Designing an antibody Fv against a PepSY-like protein

The target was a putative beta-lactamase-inhibitor-like, PepSY-like protein from Sphingobacteriaceae, possibly one domain of it.

Target sequence: MMKNTFKILPALLLFSASLHASPPNRFDEEVVMSTTLFDHKPVVQVSLPKTALAFIQKHFGKTAVREVKAKKSPTPQGTFYEVKLADDTEIDFGKAGNWIEAKAEEPNKLPTSFFPGAIQAYLKKKFSGIGVESIDKSAAGYKLELTNDTKLYFNANGGFLRKKK

Starting Fv: VH: QVQLVQSGAEVKKPGSSVKVSCKASGYNFTDHMLHWVRQAPGQGLEWMGIILPALGFIYYNQRFKGRVTITADESTSTAYMELSSLRSEDTAVYYCARDDPPADTMAYWGQGTLVTVSS VL: DIVMTQTPLSLSVTPGQPASISCRSSQSLLDSDGNTQLHWYLQKPGQSPQLLIYKVSNRASGVPDRFSGSGSGTDFTLKISRVEAEDVGVYYCMQDYETLPTFGQGTKLEIK

Computed backbone of the complex, before any changes:
């Protein structure tokens, strides 16, 4: 009850020194710094593999988890968990906590620290200064979408295959 | 050295709330998962919830959903667990515990806080 | 929830004799990093729980060699090669494969 009760919900007349968590969006389907007193924080309703949580902490650092959803009918190799971060970045994880897909929300871009090394090297060489909006991993390889709308395709070993505009 | 020091024992009446504190030292407070686990007299361990302060990640055992609130104050490196609408079956020792690399599991435990719920 | 089932729930052992405790999980505990997230705790009388064995077979710091863990898939075992008086207490297996950890029921070890 207490976590669902707002003391001051857009009490805009109140002081900006207070930081409030994001408002809820949808009914069913699916939110400081924990350093100081804040009345409202995301509550995750779905358990997440510990390795997925560690992955988020390692690569997405200070971006809080807003929401975790379990996929209703997952395939064995597909998405089991859909995570939304506070900056609206979405990350999909498989049953064992392996990442599958990540997508940043404009104007943000993805960190590339979790990409295969060959893909990181290719981006540094050919697309320096251009961010990555999304990456999708499958048995066939990797598909990236850059912030300039370029699509890049790589094989499962991270070897470049083709570019598409 | 990692230490978790909990607040002292409490006696509460049914229907009231209790808030147990866990002050952490010896590590970067926000970077580690902190758990709450309780144990009723003569019973096994019952996991209550977790916070990872760096991500604002909190998850509760569904058996406590709605009655348990876990918070953290990074400026004092202190986590809190509040249990509301207390019943006699909530009489237990309440522990905080922190994960430890390389074990990556609950390795550091607070001393425990006895909460007695009686009329 | 991942269910953890311990057997036996109680052991009475003559000092110097071996002891063995079994734990079964309702699903695989192998994560994407290749670790099996199955752990063993000991709670001695009047004390907080203490970590004994992590990730199936690794002894925590300060834990004597007479404690060993093994297993794979969903079946796991804690063994004490020669039980000593200080080993009395309740032993729990636990999984934290997900952010919802669950404990086994506990196995009480007593000296005969």
């Amino acid at each position: 009850m207490m976590k669902n009760t707002f003391k001051i919900l857009p009490a805009l007349l109140l002081f900006s020194a207070s930081l409030h968590a994001s408002p809820p969006n949808r009914f069913d389907e699916e939110v400081v710094m924990s350093t100081t007193l804040f009345d409202h924080k995301p509550v995750v309703q779905v358990s997440l593999p510990k390795t997925a949580l560690a992955f988020i902490q390692k690569h997405f650092g200070k971006t809080a988890v807003r929401e975790v959803k379990a996929k209703k009918s997952p395939t064995p190799q597909g998405t089991f968990y859909e995570v939304k971060l506070a900056d609206d970045t979405e990350i999909d994880f498989g049953k064992a906590g392996n990442w599958i897909e990540a997508k940043a929300e404009e104007p943000n871009k993805l960190p590339t620290s979790f990409f295969p090394g060959a893909i990181q090297a290719y981006l540094k060489k050919k697309f320096s200064g251009i961010g990555v909006e999304s990456i999708d991993k499958s048995a066939a390889g990797y598909k990236l979408e850059l912030t300039n709308d370029t699509k890049l395709y790589f094989n499962a070993n991270g070897g470049f295959l083709r570019k598409k505009k | 050295q990692v230490q978790l020091v909990q607040s002292g024992a409490e006696v509460k009446k049914p229907g009231s709330s209790v808030k147990v504190s866990c002050k952490a030292s010896g590590y970067n407070f926000t970077d580690h998962m902190l758990h709450w686990v309780r144990q009723a007299p003569g019973q096994g361990l019952e996991w209550m919830g977790i916070i990872l302060p760096a991500l604002g990640f909190i998850y509760y055992n569904q058996r406590f959903k709605g009655r348990v609130t876990i918070t953290a104050d990074e400026s004092t490196s202190t986590a809190y667990m509040e249990l509301s609408s207390l019943r006699s079956e909530d009489t237990a020792v309440y522990y905080c515990a922190r994960d430890d690399p390389p074990a990556d599991t609950m390795a550091y435990w607070g001393q425990g806080t006895l909460v007695t719920v009686s009329s | 929830d991942i269910v953890m089932t311990q057997t036996p729930l109680s052991l009475s052992v003559t000092p110097g004799q071996p002891a063995s405790i079994s734990c079964r999980s309702s699903q695989s505990l192998l994560d994407s990093d290749g670790n099996t997230q199955l752990h063993w705790y000991l709670q001695k009388p009047g004390q907080s729980p203490q970590l004994l064995i992590y990730k199936v077979s690794n002894r925590a710091s300060g834990v004597p060699d007479r404690f060993s863990g093994s297993g794979s898939g969903t079946d796991f075992t804690l063994k004490i090669s020669r039980v000593e008086a200080e080993d009395v207490g309740v032993y729990y297996c636990m999984q934290d494969y997900e952010t919802l950890p669950t404990f086994g029921q506990g196995t009480k070890l007593e000296i005969k």

The site centred on a target helix bearing K50, T51, L53, I56 and Q57, flanked by loops around S47, V65 and A96. Binder residues are marked HC (heavy chain) or LC (light chain), and unmarked residues are the target's. Numbering runs sequentially along each chain. All structures and binding outcomes here were computed, not measured.

1. The starting Fv was the first parent. LC D33->E and LC D96->S replaced aspartates that touched T51 and formed a salt bridge with K50, respectively. Predicted affinity was about the same, and the parent stayed. Both contacts faded, but HC D99 paired with K50, perhaps compensating.

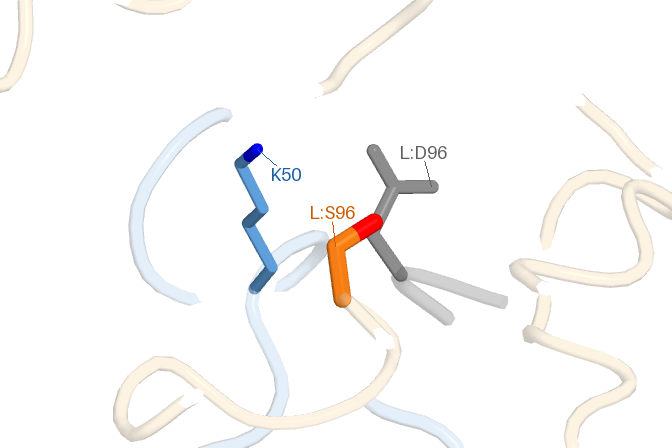
LC D96->S beside K50, with the old side chain gray, the new one orange and target residues blue. Throughout, dashed lines are the polar contacts of just the one model drawn; a bond that most other predictions lack is treated as absent in the text.

2. HC F57->A removed a ring lying against V44, L53 and V65, while LC T99->D replaced a hydrogen-bond partner of S47 and L48. The variant was a far poorer predicted binder and was dropped. It could not be placed reliably, so contacts could not explain the loss.

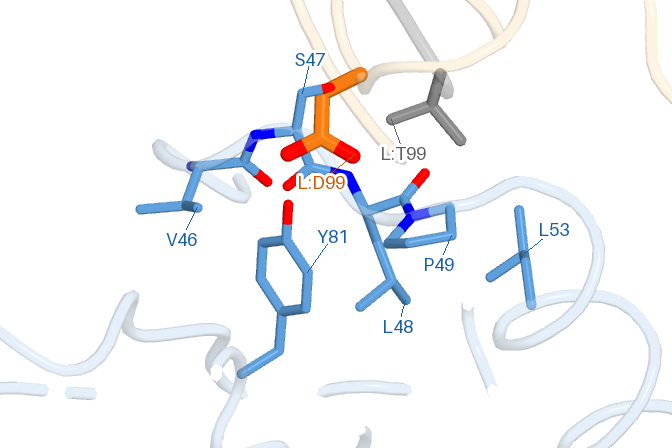
LC T99->D, overlaid on the parent's pose near S47, L48 and P49.

3. HC M33->K changed a residue resting on K50 and L53, and HC A54->P one grazing Q57 and K62. Predicted affinity was far lower, and the parent stayed. No dependable pose emerged, though lysine beside K50 might have been repelled.

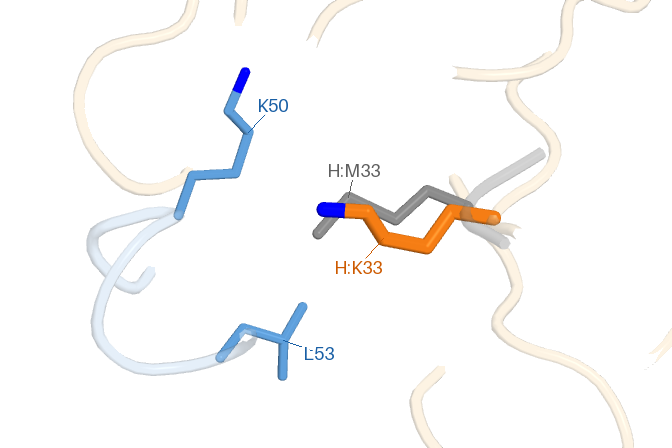
HC M33->K, overlaid on the parent's pose near K50 and L53.

4. LC S32->I replaced a serine hydrogen-bonded to the backbone of A96 and N98, and LC L100->P a leucine whose backbone bonded to S47. The pair was predicted to impair binding and was discarded. Those bonds vanished, and isoleucine lay against T51 and N98. The missing hydroxyl and proline's lack of an amide hydrogen may both have mattered.

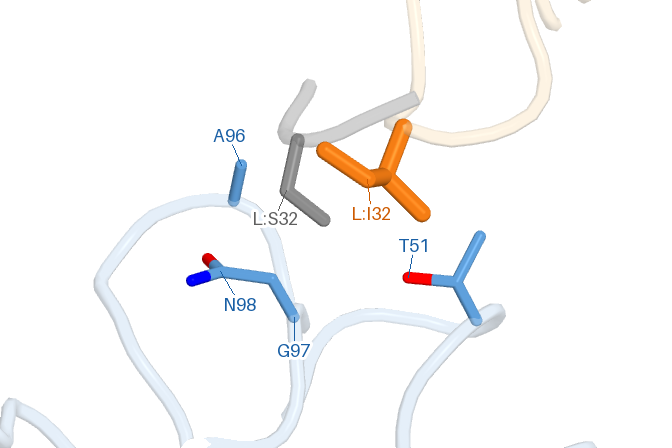
LC S32->I near T51, A96, G97 and N98.

5. LC D31->N neutralised a residue touching T51, and LC Y97->F removed a hydroxyl bonded to the K95 backbone. This far better predicted binder became the parent. Asparagine still touched T51, phenylalanine kept a backbone bond to K50 and met A96, and HC D99 gained a salt bridge with K50. Burying less polar groups may have been easier, but neither replacement was tested alone.

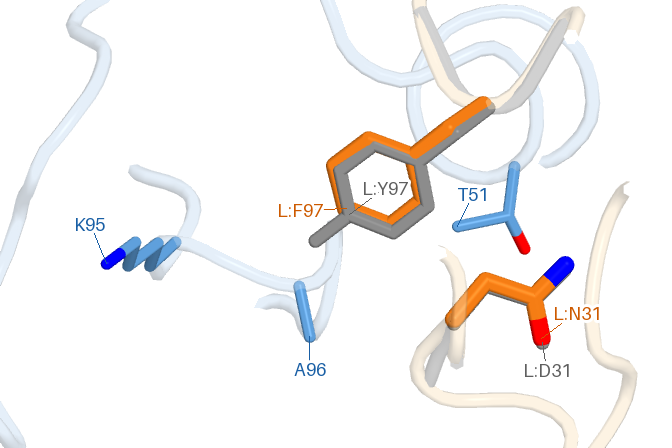
LC Y97->F and LC D31->N near T51, K95 and A96.

6. HC A54->S changed a residue skimming Q57 and G61, and LC T99->F one whose hydroxyl bonded to the L48 backbone. Predicted affinity was lower, so neither was kept. Serine bonded to Q57 and phenylalanine met L48, K50 and L53, but LC E98 lost its hydrogen bond to Y81. The ring was possibly too bulky.

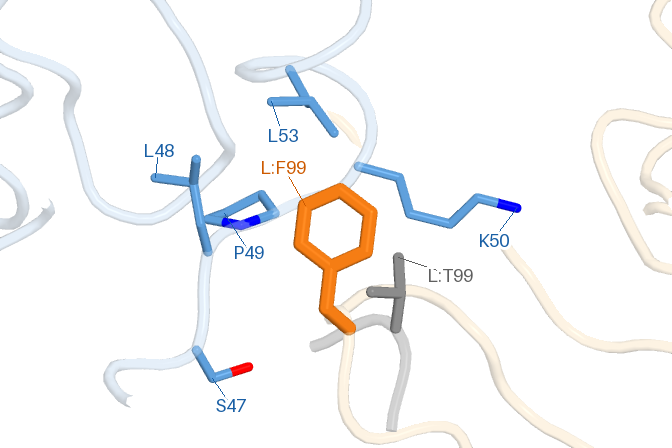
LC T99->F near S47, L48, K50 and L53.

7. This round combined HC M33->F, at the contact with K50 and L53, with HC A54->T and HC G56->R, whose old residues scarcely reached Q57 and A64, respectively. The set was expected to enhance affinity and was carried forward. Phenylalanine kept methionine's partners, threonine rested on Q57, and arginine reached A64 and the target's own M33. Larger side chains probably filled the interface better, though their separate contributions were unknown.

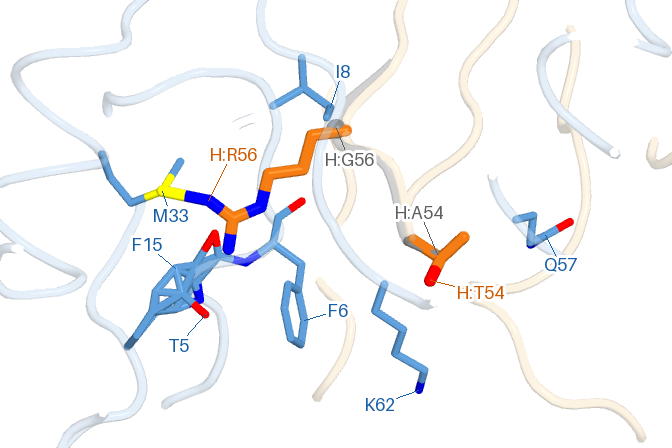
HC G56->R and HC A54->T with target M33, Q57 and K62.

8. HC L55->M replaced a leucine nestled among L53, I56, Q57 and V65, and HC R56->I an arginine touching target M33 and A64. Predicted affinity was much lower, and the parent stood. Methionine made no lasting contact, and the backbone bond to V65 passed to isoleucine, suggesting that the loop had slipped without its leucine anchor.

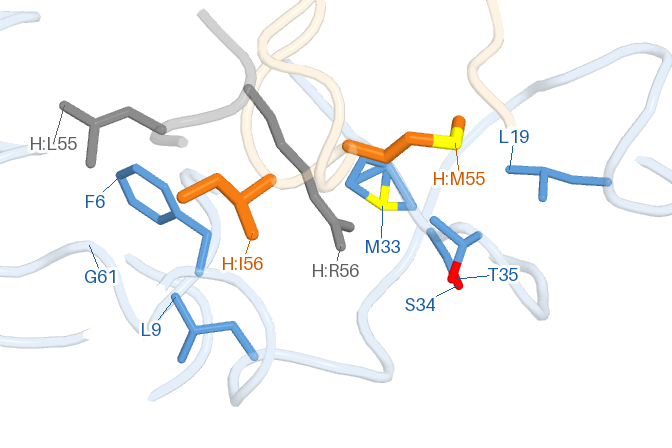
HC R56->I and HC L55->M with target M33, S34, T35 and G61.

9. LC Q37->M altered a residue just reaching K50, and LC E98->M one that touched L48 and P49 and bonded to Y81. The pair was predicted to improve binding and entered the parent. LC M37 stayed peripheral, while LC M98 lay along S47, L48 and P49. Nonpolar packing may have outweighed losing the Y81 bond and the salt bridge from HC D104 to K50.

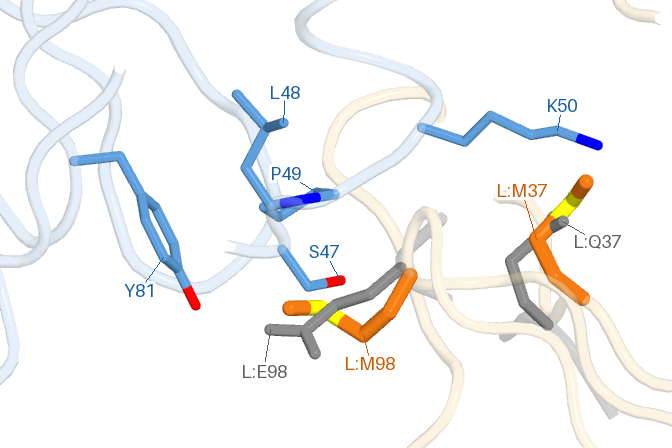
LC E98->M and LC Q37->M near S47, L48, P49, K50 and Y81.

10. HC Y59->G removed a ring covering Q45, V46 and S47, and LC S32->T enlarged a serine bonded to the A96 loop. Predicted affinity was essentially unchanged, and neither was adopted. Glycine lost contact, while threonine kept the packing and the backbone bond to A96. The tyrosine ring seemed dispensable.

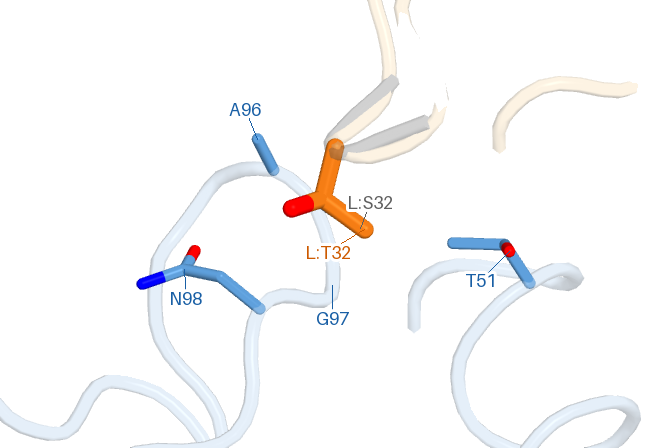
LC S32->T near T51, A96, G97 and N98.

11. HC L55->F enlarged the leucine between the helix and V65, and HC Y59->R replaced the ring over Q45 to S47. This poorer predicted binder was set aside. Phenylalanine kept leucine's contacts and added T63, and arginine bonded to the V46 backbone, but HC L52 left Q57 and LC D33 lost a bond to T51. Accommodating the ring may have disturbed the fit elsewhere.

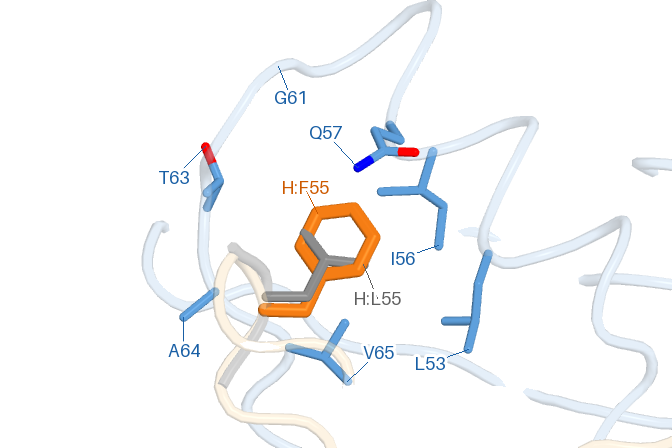
HC L55->F among L53, I56, Q57, T63 and V65.

12. HC T54->S trimmed a residue now only brushing Q57 and G61, and HC R56->L replaced one lying on F38 and A64. Expected affinity was similar, so the parent remained. Serine bonded to Q57 and touched K62, while leucine retained A64. Both positions appeared tolerant.

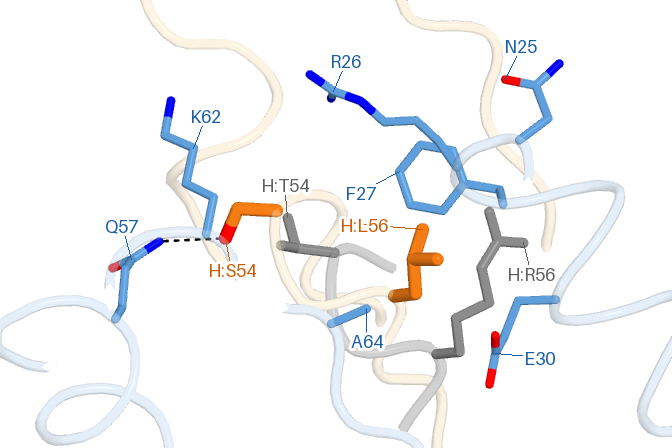
HC R56->L and HC T54->S with Q57, K62 and A64.

13. LC N31->F changed a neighbour of T51, and LC T99->I removed the hydroxyl bonded to S47 and L48. The pair was expected to reduce affinity sharply and was rejected. Both new side chains packed more widely, yet hydrogen bonds to S47, T51 and G97 were lost. Added nonpolar surface apparently could not make up for a close polar fit.

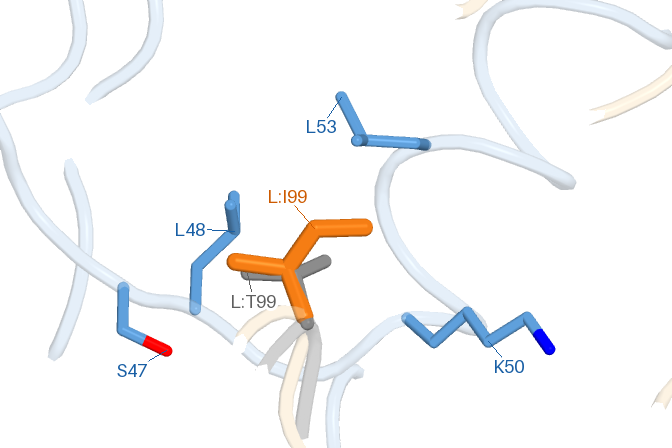
LC T99->I near S47, L48, K50 and L53.

14. HC R56->L, at the contact with F38 and A64, accompanied LC T99->H, at the bonds to S47 and L48. Predicted affinity was far lower, and the parent stayed. Leucine touched A64, and histidine bonded to L48 but no longer to S47. Since the leucine had been tolerated in round 12, the bulky histidine was the likelier cause.

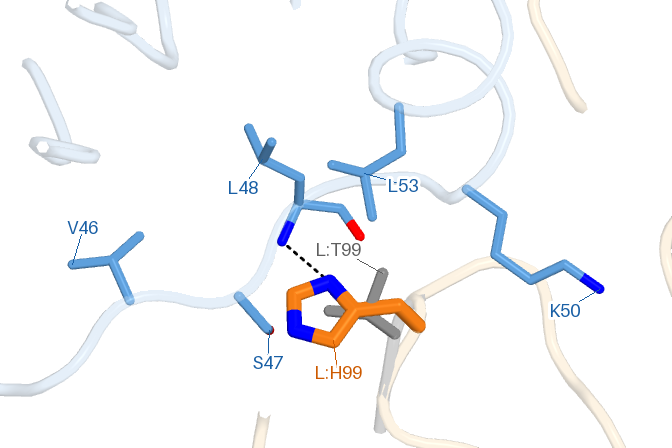
LC T99->H near V46, S47, L48, K50 and L53.

15. HC L55->Y replaced the leucine against the helix and V65, and LC L100->I a residue whose backbone bonded to S47. They were predicted to impair binding and were not kept. Isoleucine preserved its bond, but tyrosine moved to K41 and HC R56 took over the V65 bond. The loop had probably slipped as in round 8.

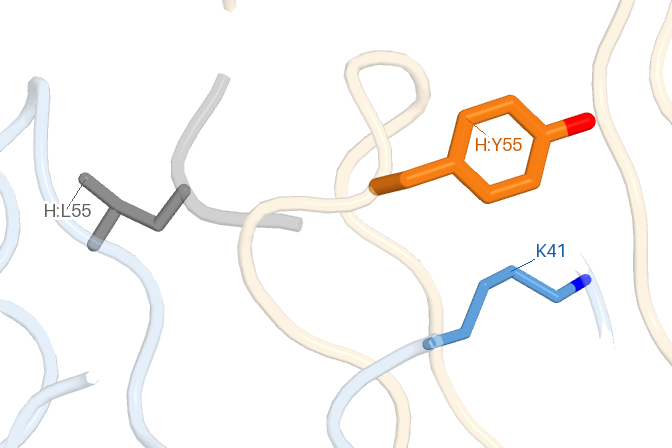
HC L55->Y beside K41.

16. HC F33->P removed the ring on K50 and L53, and LC M98->E restored glutamate where methionine lined S47 to P49. The result was a far poorer predicted binder, and the parent was retained. Proline lost contact and glutamate only skimmed the target, so lost packing at either position could have been responsible.

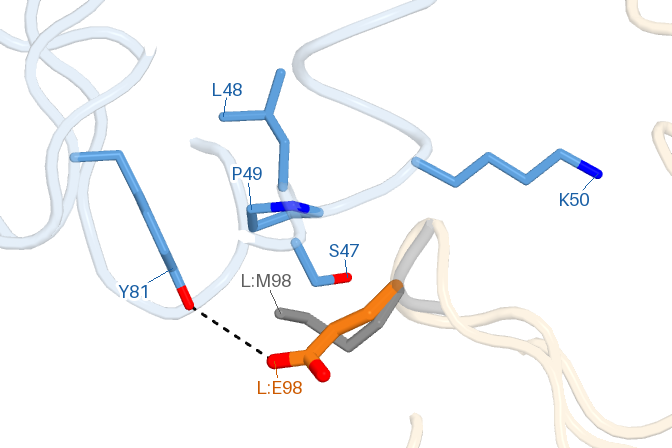
LC M98->E near S47, L48, P49, K50 and Y81.

The best design came from round 9 and was a far better predicted binder than the start, with a confidently modelled interface. It carried HC M33->F, HC A54->T, HC G56->R, LC D31->N, LC Q37->M, LC Y97->F and LC E98->M.

Final Fv: VH: QVQLVQSGAEVKKPGSSVKVSCKASGYNFTDHFLHWVRQAPGQGLEWMGIILPTLRFIYYNQRFKGRVTITADESTSTAYMELSSLRSEDTAVYYCARDDPPADTMAYWGQGTLVTVSS VL: DIVMTQTPLSLSVTPGQPASISCRSSQSLLNSDGNTMLHWYLQKPGQSPQLLIYKVSNRASGVPDRFSGSGSGTDFTLKISRVEAEDVGVYYCMQDFMTLPTFGQGTKLEIK

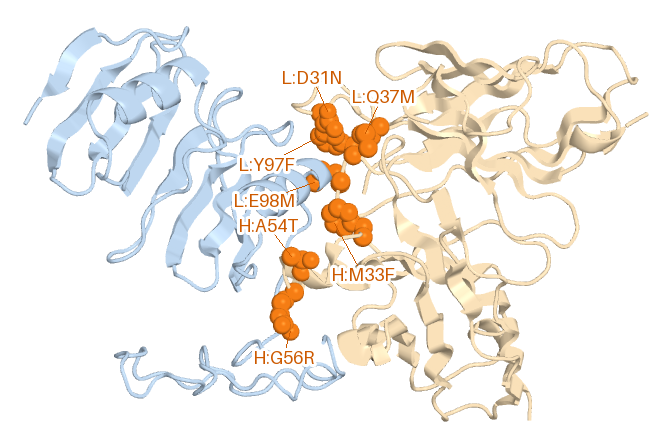
The final complex, with the target pale blue, the binder pale orange and the changed side chains as orange spheres.

The predictions favored nonpolar packing around the helix: leucine at HC 55, phenylalanine at HC 33, HC 57 and LC 97, and methionine at LC 98. They also favored small hydroxyl residues against the loops, threonine at LC 99 and serine or threonine at LC 32, along with asparagine at LC 31 and an acidic partner for K50 at LC 96 or HC 99. HC 54, 56 and 59 allowed some variety. Because replacements came in groups, these preferences remained inferences. The most consistent things to avoid were replacing HC L55 and putting a bulky, nonpolar or charged residue at LC 99, followed by lysine or proline at HC 33.